Designing a minibinder for an archaeal adenylate kinase

The target is an adenylate kinase from Archaea, possibly a single domain of it.

Target sequence: MKVFIVTGSVCTGKTTLAKLIAKKHHAIYINVNELIKEYKLYSNYDKKFKSYIVDSKKLNKFLIRLIKNSRNNLVLDSHLTHYLPSKYVDLCYVTKCELKELKKRLMKRRYSKEKVRENLDAEILDVCLVEALENKHKVKVIDTTKGINL

Starting binder, 69 residues: SRAEREEFERLYRELRSGDPEDFDPERRQSVFRRFFELVERFPAFQERLEEIFAGLRLRKSEGIVYLRE

Computed backbone of the complex, before any changes:
């Protein structure tokens, strides 16, 4: 049984890639952001940033239980998945997107200018890749600027 | 050292400078590579990176993160 995670900045194509990986490996697609909300795996909501605050240890505990109880291959989709201990993950995909194209995608989502800037900064500093490597994941980087070919 | 700290801060400013449309991808890759070489070598820059990530509202504190959608 194999466990894949897909992380990356907002609008870099995580969900599209995760669903393609699920088909390729006959894996169950898991939307981790929806699980966090459904099972209330957050500790609070930040009104200023309009964002849930998540304790990664609490999230990891839930995801590890899900992994240990699965007989099927899994693809876990969220920018928060790379906080999982690498021993539970067979491969970490990091989606990336060139900044000009990423700005276009973010603006199509009707985000405020401030939110567009924040998400661009996350990609500029490569936060998801840096954090995946800090957590010792085996990483494969996928540039989604021109689409995805697996 | 002070020279390495000055280089780290200069590279950080360069990574964030200008409009994304005007950014040269090859130069950006070179700057990014050198920036993270410094982070890997020096614990003080690892600490500085944590402060930068907190200032970008990507982490609230150790182990506490924002769900970004």
């Amino acid at each position: 049984m194999k466990v894949f995670i897909v992380t990356g900045s907002v609008c870099t194509g995580k969900t599209t890639l995760a669903k393609l990986i699920a088909k390729k490996h006959h894996a169950i697609y898991i939307n981790v952001n929806e699980l966090i909300k459904e099972y209330k795996l957050y500790s609070n909501y930040d009104k200023k940033f309009k964002s849930y605050i998540v304790d990664s240890k609490k999230l990891n505990k839930f995801l590890i239980r899900l992994i240990k109880n699965s007989r099927n291959n899994l693809v876990l989709d969220s920018h928060l998945t790379h906080y999982l201990p690498s021993k539970y993950v067979d491969l970490c995909y990091v989606t990336k997107c060139e900044l000009k194209e990423l700005k276009k995608r973010l603006m199509k989502r009707r985000y405020s200018k401030e939110k567009v800037r924040e998400n661009l900064d996350a990609e500029i500093l490569d936060v998801c890749l840096v954090e995946a490597l800090e957590n010792k994941h085996k990483v494969k980087v996928i540039d989604t600027t021109k689409g995805i070919n697996l | 050292s002070r020279a390495e700290r000055e280089e780290f801060e200069r590279l950080y400013r360069e990574l964030r400078s200008g409009d994304p449309e005007d950014f040269d991808p090859e130069r950006r890759q070179s700057v990014f590579r050198r920036f993270f070489e410094l982070v890997e070598r020096f614990p003080a820059f690892q600490e500085r990176l944590e402060e930068i990530f907190a200032g970008l509202r990507l982490r609230k504190s150790e182990g506490i993160v924002y769900l970004r959608e």

Every gain, loss and neutral effect described here is a computational estimate, as are the structures; none of it has been measured.

We start with E69D, a replacement at the binder's C-terminal end. It is predicted to be tolerated, with no clear change, so the starting design remains the current lead. E69 forms a salt bridge with target K37, and its backbone hydrogen-bonds to target Y111, although target E34 sits nearby with the same negative charge. D69 keeps both favorable contacts and is no longer close to E34. Aspartate is the same acid on a shorter side chain, which probably explains why so little changes.

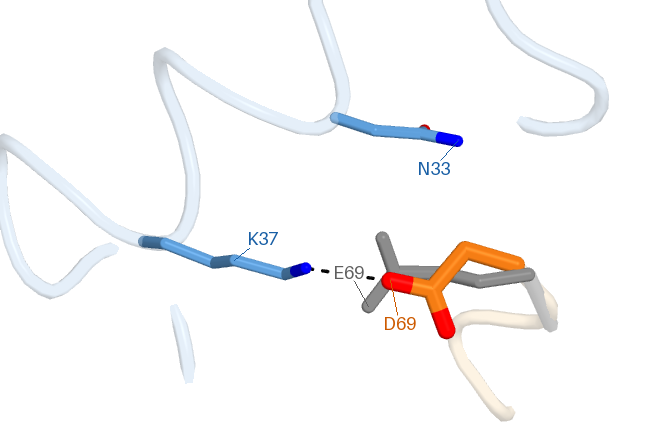
Close-up of E69D, with the old side chain in gray, the new one in orange and target residues N33 and K37 in blue. Dashes in these pictures mark polar contacts in a single prediction; a bond that most other predictions lack is treated as absent in the text.

The next variant is I64N, in the binder's only strand. It ranks level with the current lead, which stays in place. I64 rests against target D55, while N64 leans on target I53 instead. Elsewhere, binder R57 gains a salt bridge with target D46 and binder R68 loses a hydrogen bond to target N119. The swap from greasy to polar may matter little here because the original side chain has only a modest contact to lose.

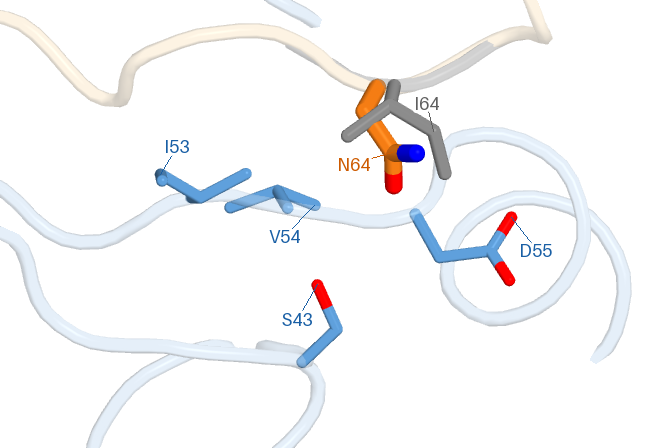
Close-up of I64N, with target residues S43, I53, V54 and D55.

I52M changes a residue in the binder's third helix. The modelled interface improves, and this variant becomes the current lead. The position itself offers no explanation: I52 has only a marginal contact with target L125, and M52 has no lasting one. The differences lie elsewhere. Binder P20 gains a backbone hydrogen bond to target K103 and contacts with target K113 and V116, while binder Y12 loses L125 and binder R16 loses its salt bridge with D121. Why the balance comes out favorable is not clear from these contacts.

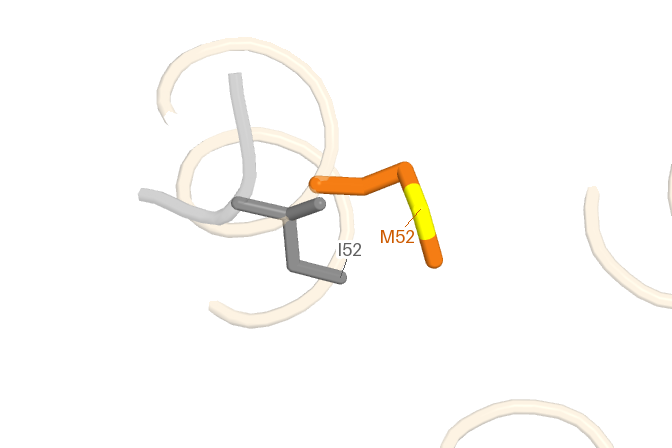
Close-up of I52M, with the old binder laid onto the new pose; no target residue is close enough to be drawn.

L56V trims a leucine at the end of the third helix. It is predicted to be severely damaging, and the current lead stands. In the starting design, L56 sits against target D121; with V56, the prediction no longer settles on a reliable arrangement of the two proteins. Valine is smaller than leucine, so lost bulk is a plausible cause, but without a dependable pose the contacts cannot confirm it.

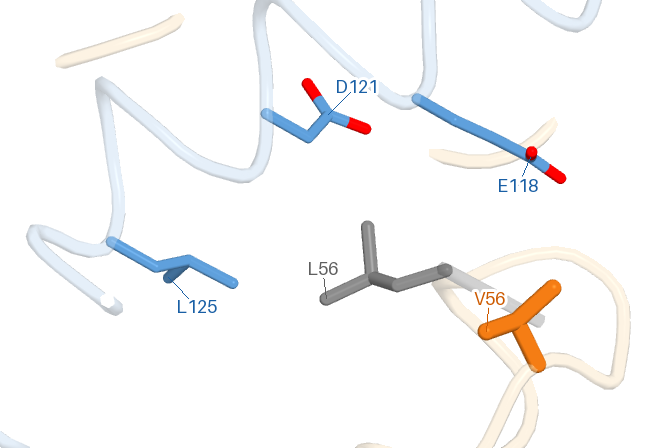
Close-up of L56V, with the variant laid onto the earlier design's pose and target residues E118, D121 and L125.

R68Q removes a positive charge near the binder's C-terminus. The computed ranking hardly moves, and the current lead is kept. R68 touches target H79, forms a salt bridge with target E118 and hydrogen-bonds to target N119. Q68 gives up the salt bridge but keeps the N119 hydrogen bond, along with the backbone hydrogen bond to H79, and it finds new contacts with target V10 and K115. Glutamine is still polar and fairly long, which may be enough to make up for the missing charge in this background.

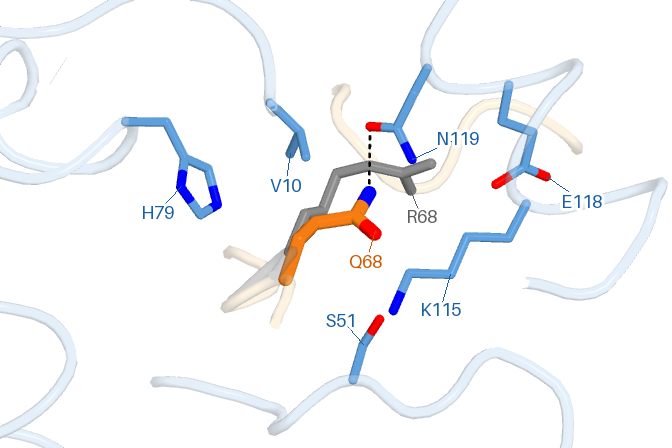
Close-up of R68Q, with target residues V10, S51, H79, K115, E118 and N119.

E21Y puts an aromatic ring in the loop between the binder's first two helices. It is expected neither to help nor to hurt, so the current lead does not change. E21 touches target M107. Y21 does more: its side chain hydrogen-bonds to the backbone of target Y111 and lies against target K113 and V116, and its own backbone hydrogen-bonds to target K103. At the same time, binder P20 loses its contacts with K103 and V116, and binder G18 loses a backbone hydrogen bond to target R117. The new contacts may simply be paid for by the neighbors' losses.

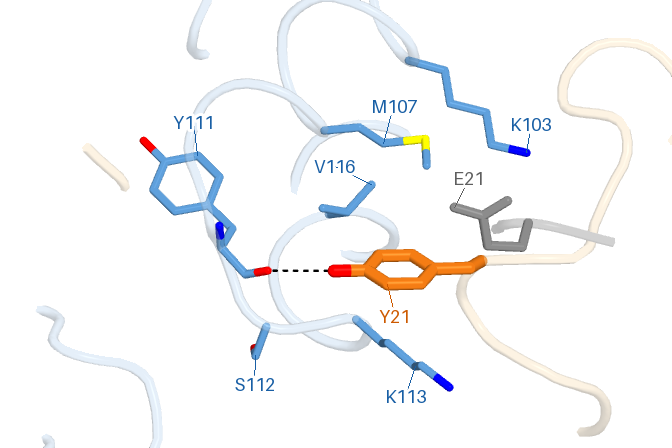
Close-up of E21Y, with target residues K103, M107, Y111, S112, K113 and V116.

L58A shortens a greasy side chain in the loop after the third helix. The variant ranks lower, and the current lead holds. L58 nestles against target A122 and V127. A58 loses both, touching target Y83 instead and making a backbone hydrogen bond to target E131, while binder R59 loses its salt bridge with E131. Alanine is probably too small to cover the nonpolar surface that leucine covers.

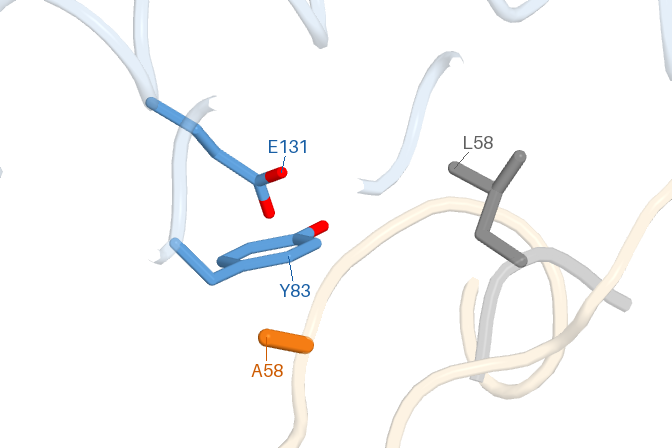
Close-up of L58A, with the old binder laid onto the new pose and target residues Y83 and E131.

R28F replaces a charged residue in the binder's second helix with an aromatic one. It is predicted to bind far more weakly, and the current lead remains. R28 forms a salt bridge with target D121 and lies along target I124 and R117, despite sharing R117's positive charge. With F28, no trustworthy pose emerges. Phenylalanine cannot pair with D121, and that lost charge is a likely part of the problem.

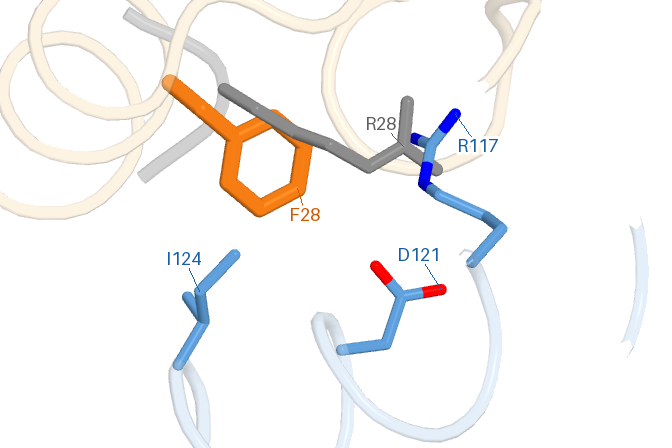
Close-up of R28F, with target residues R117, D121 and I124.

F23E makes the opposite kind of exchange, aromatic to acidic, in the loop just before the second helix. It is predicted to be advantageous and becomes the current lead. F23 lies against target R117 and L120, with a backbone hydrogen bond to target K103. E23 keeps that hydrogen bond and forms a salt bridge with R117. Other contacts shift too: binder E69 gains a hydrogen bond to target N33, while binder Y66 loses target D46. A negative charge beside R117 is a reasonable explanation for the gain.

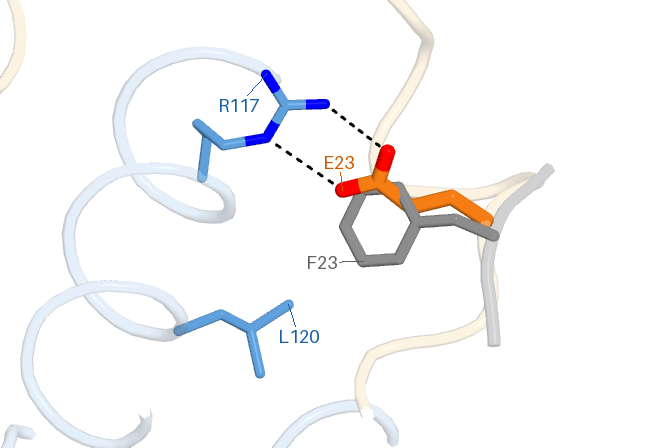
Close-up of F23E, with target residues R117 and L120.

S17Y places a large aromatic residue at the end of the binder's first helix. The modelled interface improves by a wide margin, and this variant is carried forward as the current lead. S17 contributes a backbone hydrogen bond to target R117, whereas Y17 has no lasting contact with the target. Nearby, binder D19 takes up a backbone hydrogen bond to R117, P20 reaches target E114 and R28 touches target D121. Against that, D19 loses a salt bridge with target K113, and E21 loses its contacts with target K103 and M107. This mixed exchange does not account for so large a gain.

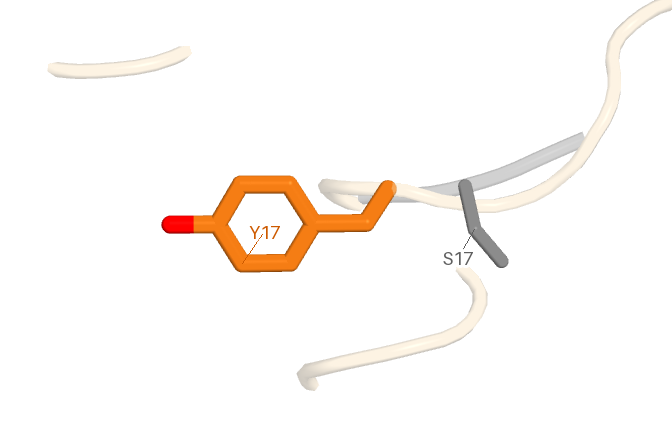
Close-up of S17Y, with the old binder laid onto the new pose; no target residue is close enough to be drawn.

E21H revisits the loop between the first two helices. The two designs are predicted to be equivalent, and the current lead stays. Both E21 and H21 make only fleeting contact with target K113, and nothing else at the interface changes. A side chain with so little to do at the interface can probably be exchanged at little cost.

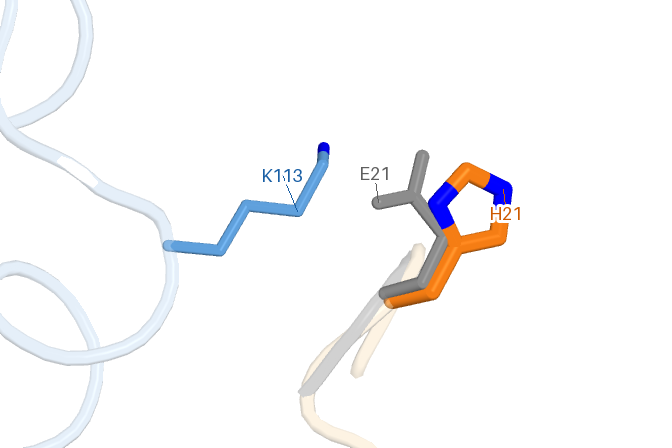
Close-up of E21H, with target residue K113.

L58E puts a negative charge where the loop after the third helix meets the target. The variant is predicted to bind more weakly, and the current lead is retained. L58 sits against target E118, D121 and A122; E58 keeps none of these. Binder F53 also loses target L125, and R57 loses both its salt bridge with target D46 and its contact with F49. A new salt bridge between binder K60 and target E131 does not make up for it. An acid is likely to be unwelcome beside E118 and D121, which are acids themselves.

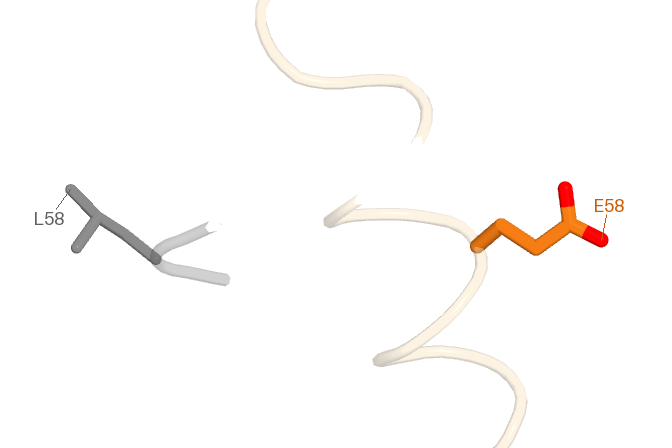
Close-up of L58E, with the old binder laid onto the new pose; no target residue is close enough to be drawn.

R57Y swaps a charge for a ring one position earlier in the same loop. The modelled interface deteriorates, so the current lead is unchanged. R57 bridges two target acids, D46 and E118, and covers part of target F49. Y57 touches target V127 instead, and the neighboring L58 moves away from E118, D121 and A122 to meet target I53. Tyrosine cannot replace the lost salt bridges, which probably counts against it.

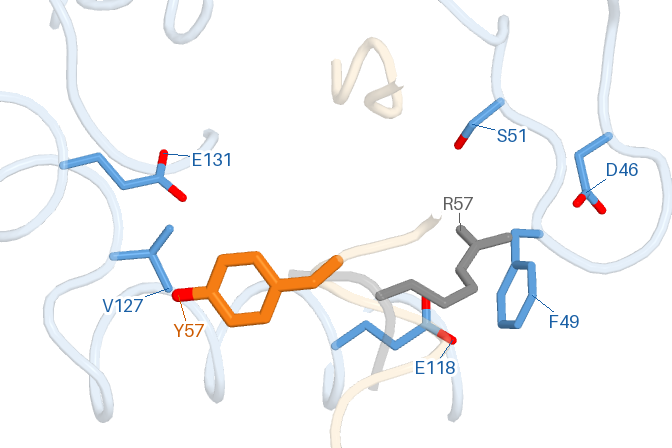
Close-up of R57Y, with target residues D46, F49, S51, E118, V127 and E131.

R68Q appears again, now in a binder that also carries M52, E23 and Y17. This time it ranks lower, and the current lead stays put. R68 touches target H79 and E118 and makes backbone hydrogen bonds to H79 and N119. Q68 keeps H79 and adds target V10, but loses E118 and the hydrogen bond to N119, while binder E69 loses its hydrogen bonds to target N33 and K115. In the earlier test, glutamine kept a link to N119, which may be why the same replacement is less well tolerated here.

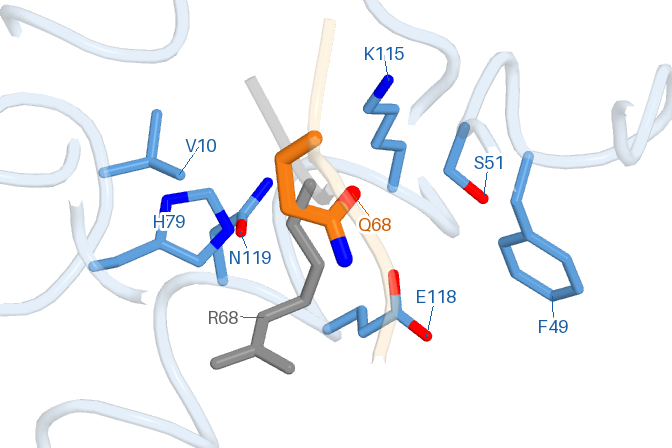
Close-up of R68Q in the later background, with target residues V10, F49, S51, H79, K115, E118 and N119.

V65I adds a little bulk in the binder's strand. It makes no real difference to the predicted ranking, and the current lead is kept. V65 pairs with target V54 through backbone hydrogen bonds and fits against target V54, L80 and Y83. I65 preserves all of this and adds a contact with target S56. The two side chains are similar in shape and equally greasy, so a neutral result is unsurprising.

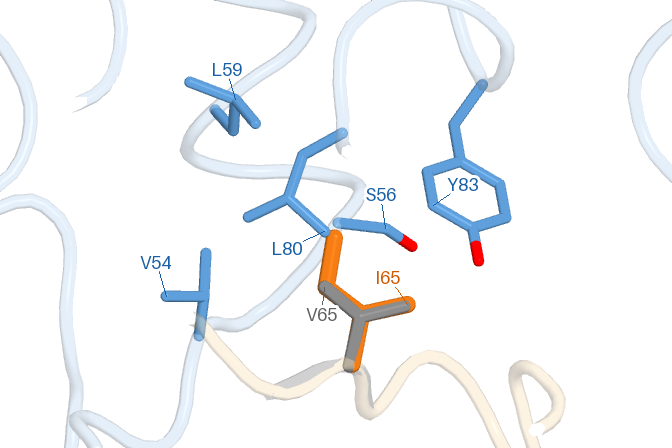
Close-up of V65I, with target residues V54, S56, L59, L80 and Y83.

F53E introduces an acid on the third helix. It is expected to hurt badly, and the current lead stands. F53 rests against target L125, while E53 has no lasting contact. Binder L58 also loses target E118 and D121, and P20 loses target E114. A charged side chain is a poor partner for a greasy residue such as L125, which probably contributes to the drop.

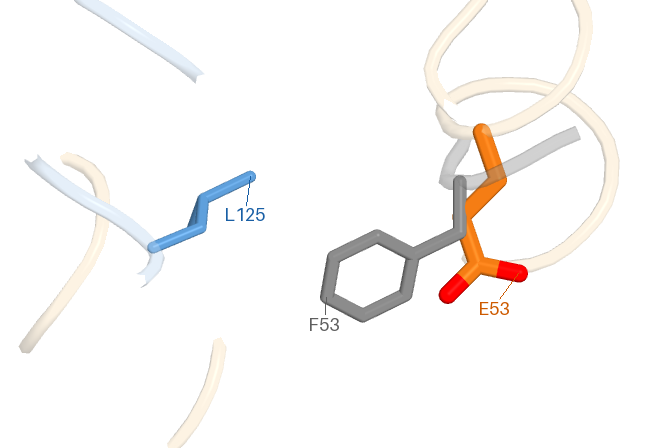
Close-up of F53E, with target residue L125.

V65W returns to the strand with a much larger side chain. It ranks lower than the current lead, which does not change. W65 keeps every contact V65 makes and adds target S56 and L59. The losses are at its neighbors: binder R57 gives up its salt bridge with target D46, L58 leaves target E118 and R59 leaves target V127. The ring's size may be pushing those residues out of place.

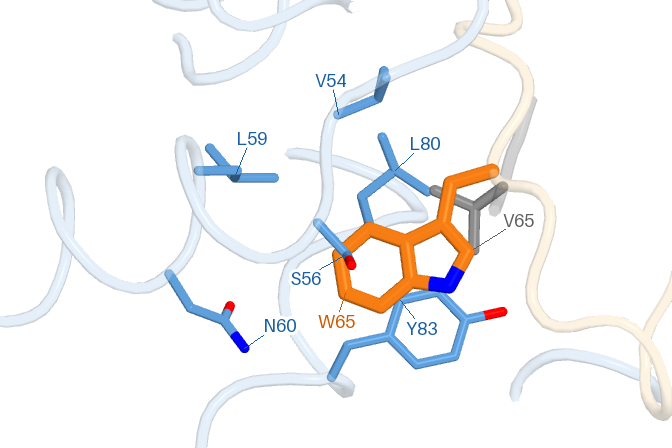
Close-up of V65W, with target residues V54, S56, L59, N60, L80 and Y83.

The overall best design is therefore the starting binder with I52M, F23E and S17Y, and it is predicted to be far better than the start.

Final binder: SRAEREEFERLYRELRYGDPEDEDPERRQSVFRRFFELVERFPAFQERLEEMFAGLRLRKSEGIVYLRE

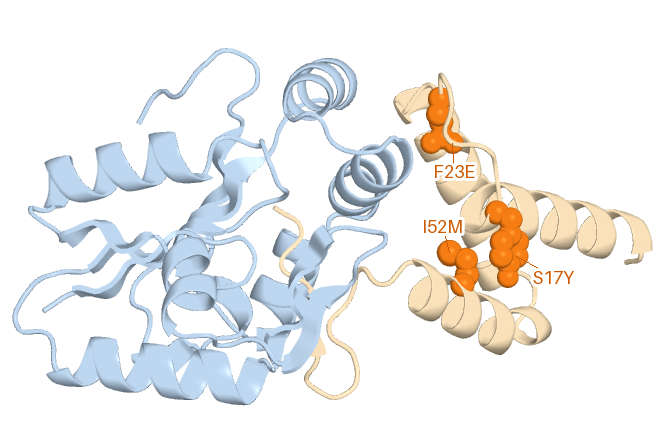
The whole final complex, with the target in pale blue, the binder in pale orange and the side chains that differ from the start shown as orange spheres.

What does this target seem to want? The predictions favor a binder that matches its charges and covers its greasy patches. Arginine suits position 28, beside target D121, and position 57, between target D46 and E118. Glutamate suits position 23, facing target R117. Position 68 also leans toward arginine, though glutamine was neutral in one background and worse in another.

Greasy side chains matter at position 53, against target L125, and at position 58, where both a smaller residue and an acidic one rank lower. Leucine is favored at position 56, although its contacts do not fully show why. Position 65 accepts valine or isoleucine beside target V54, L80 and Y83, but tryptophan appears too large.

Methionine at 52 and tyrosine at 17 are worth keeping on the strength of their predicted gains, even though neither touches the target steadily. Positions 21, 64 and 69 tolerated the few replacements tried, which leaves some freedom there. The main things to avoid are acids near target E118, D121 or L125, the loss of arginines that pair with target acids, and excess bulk in the strand.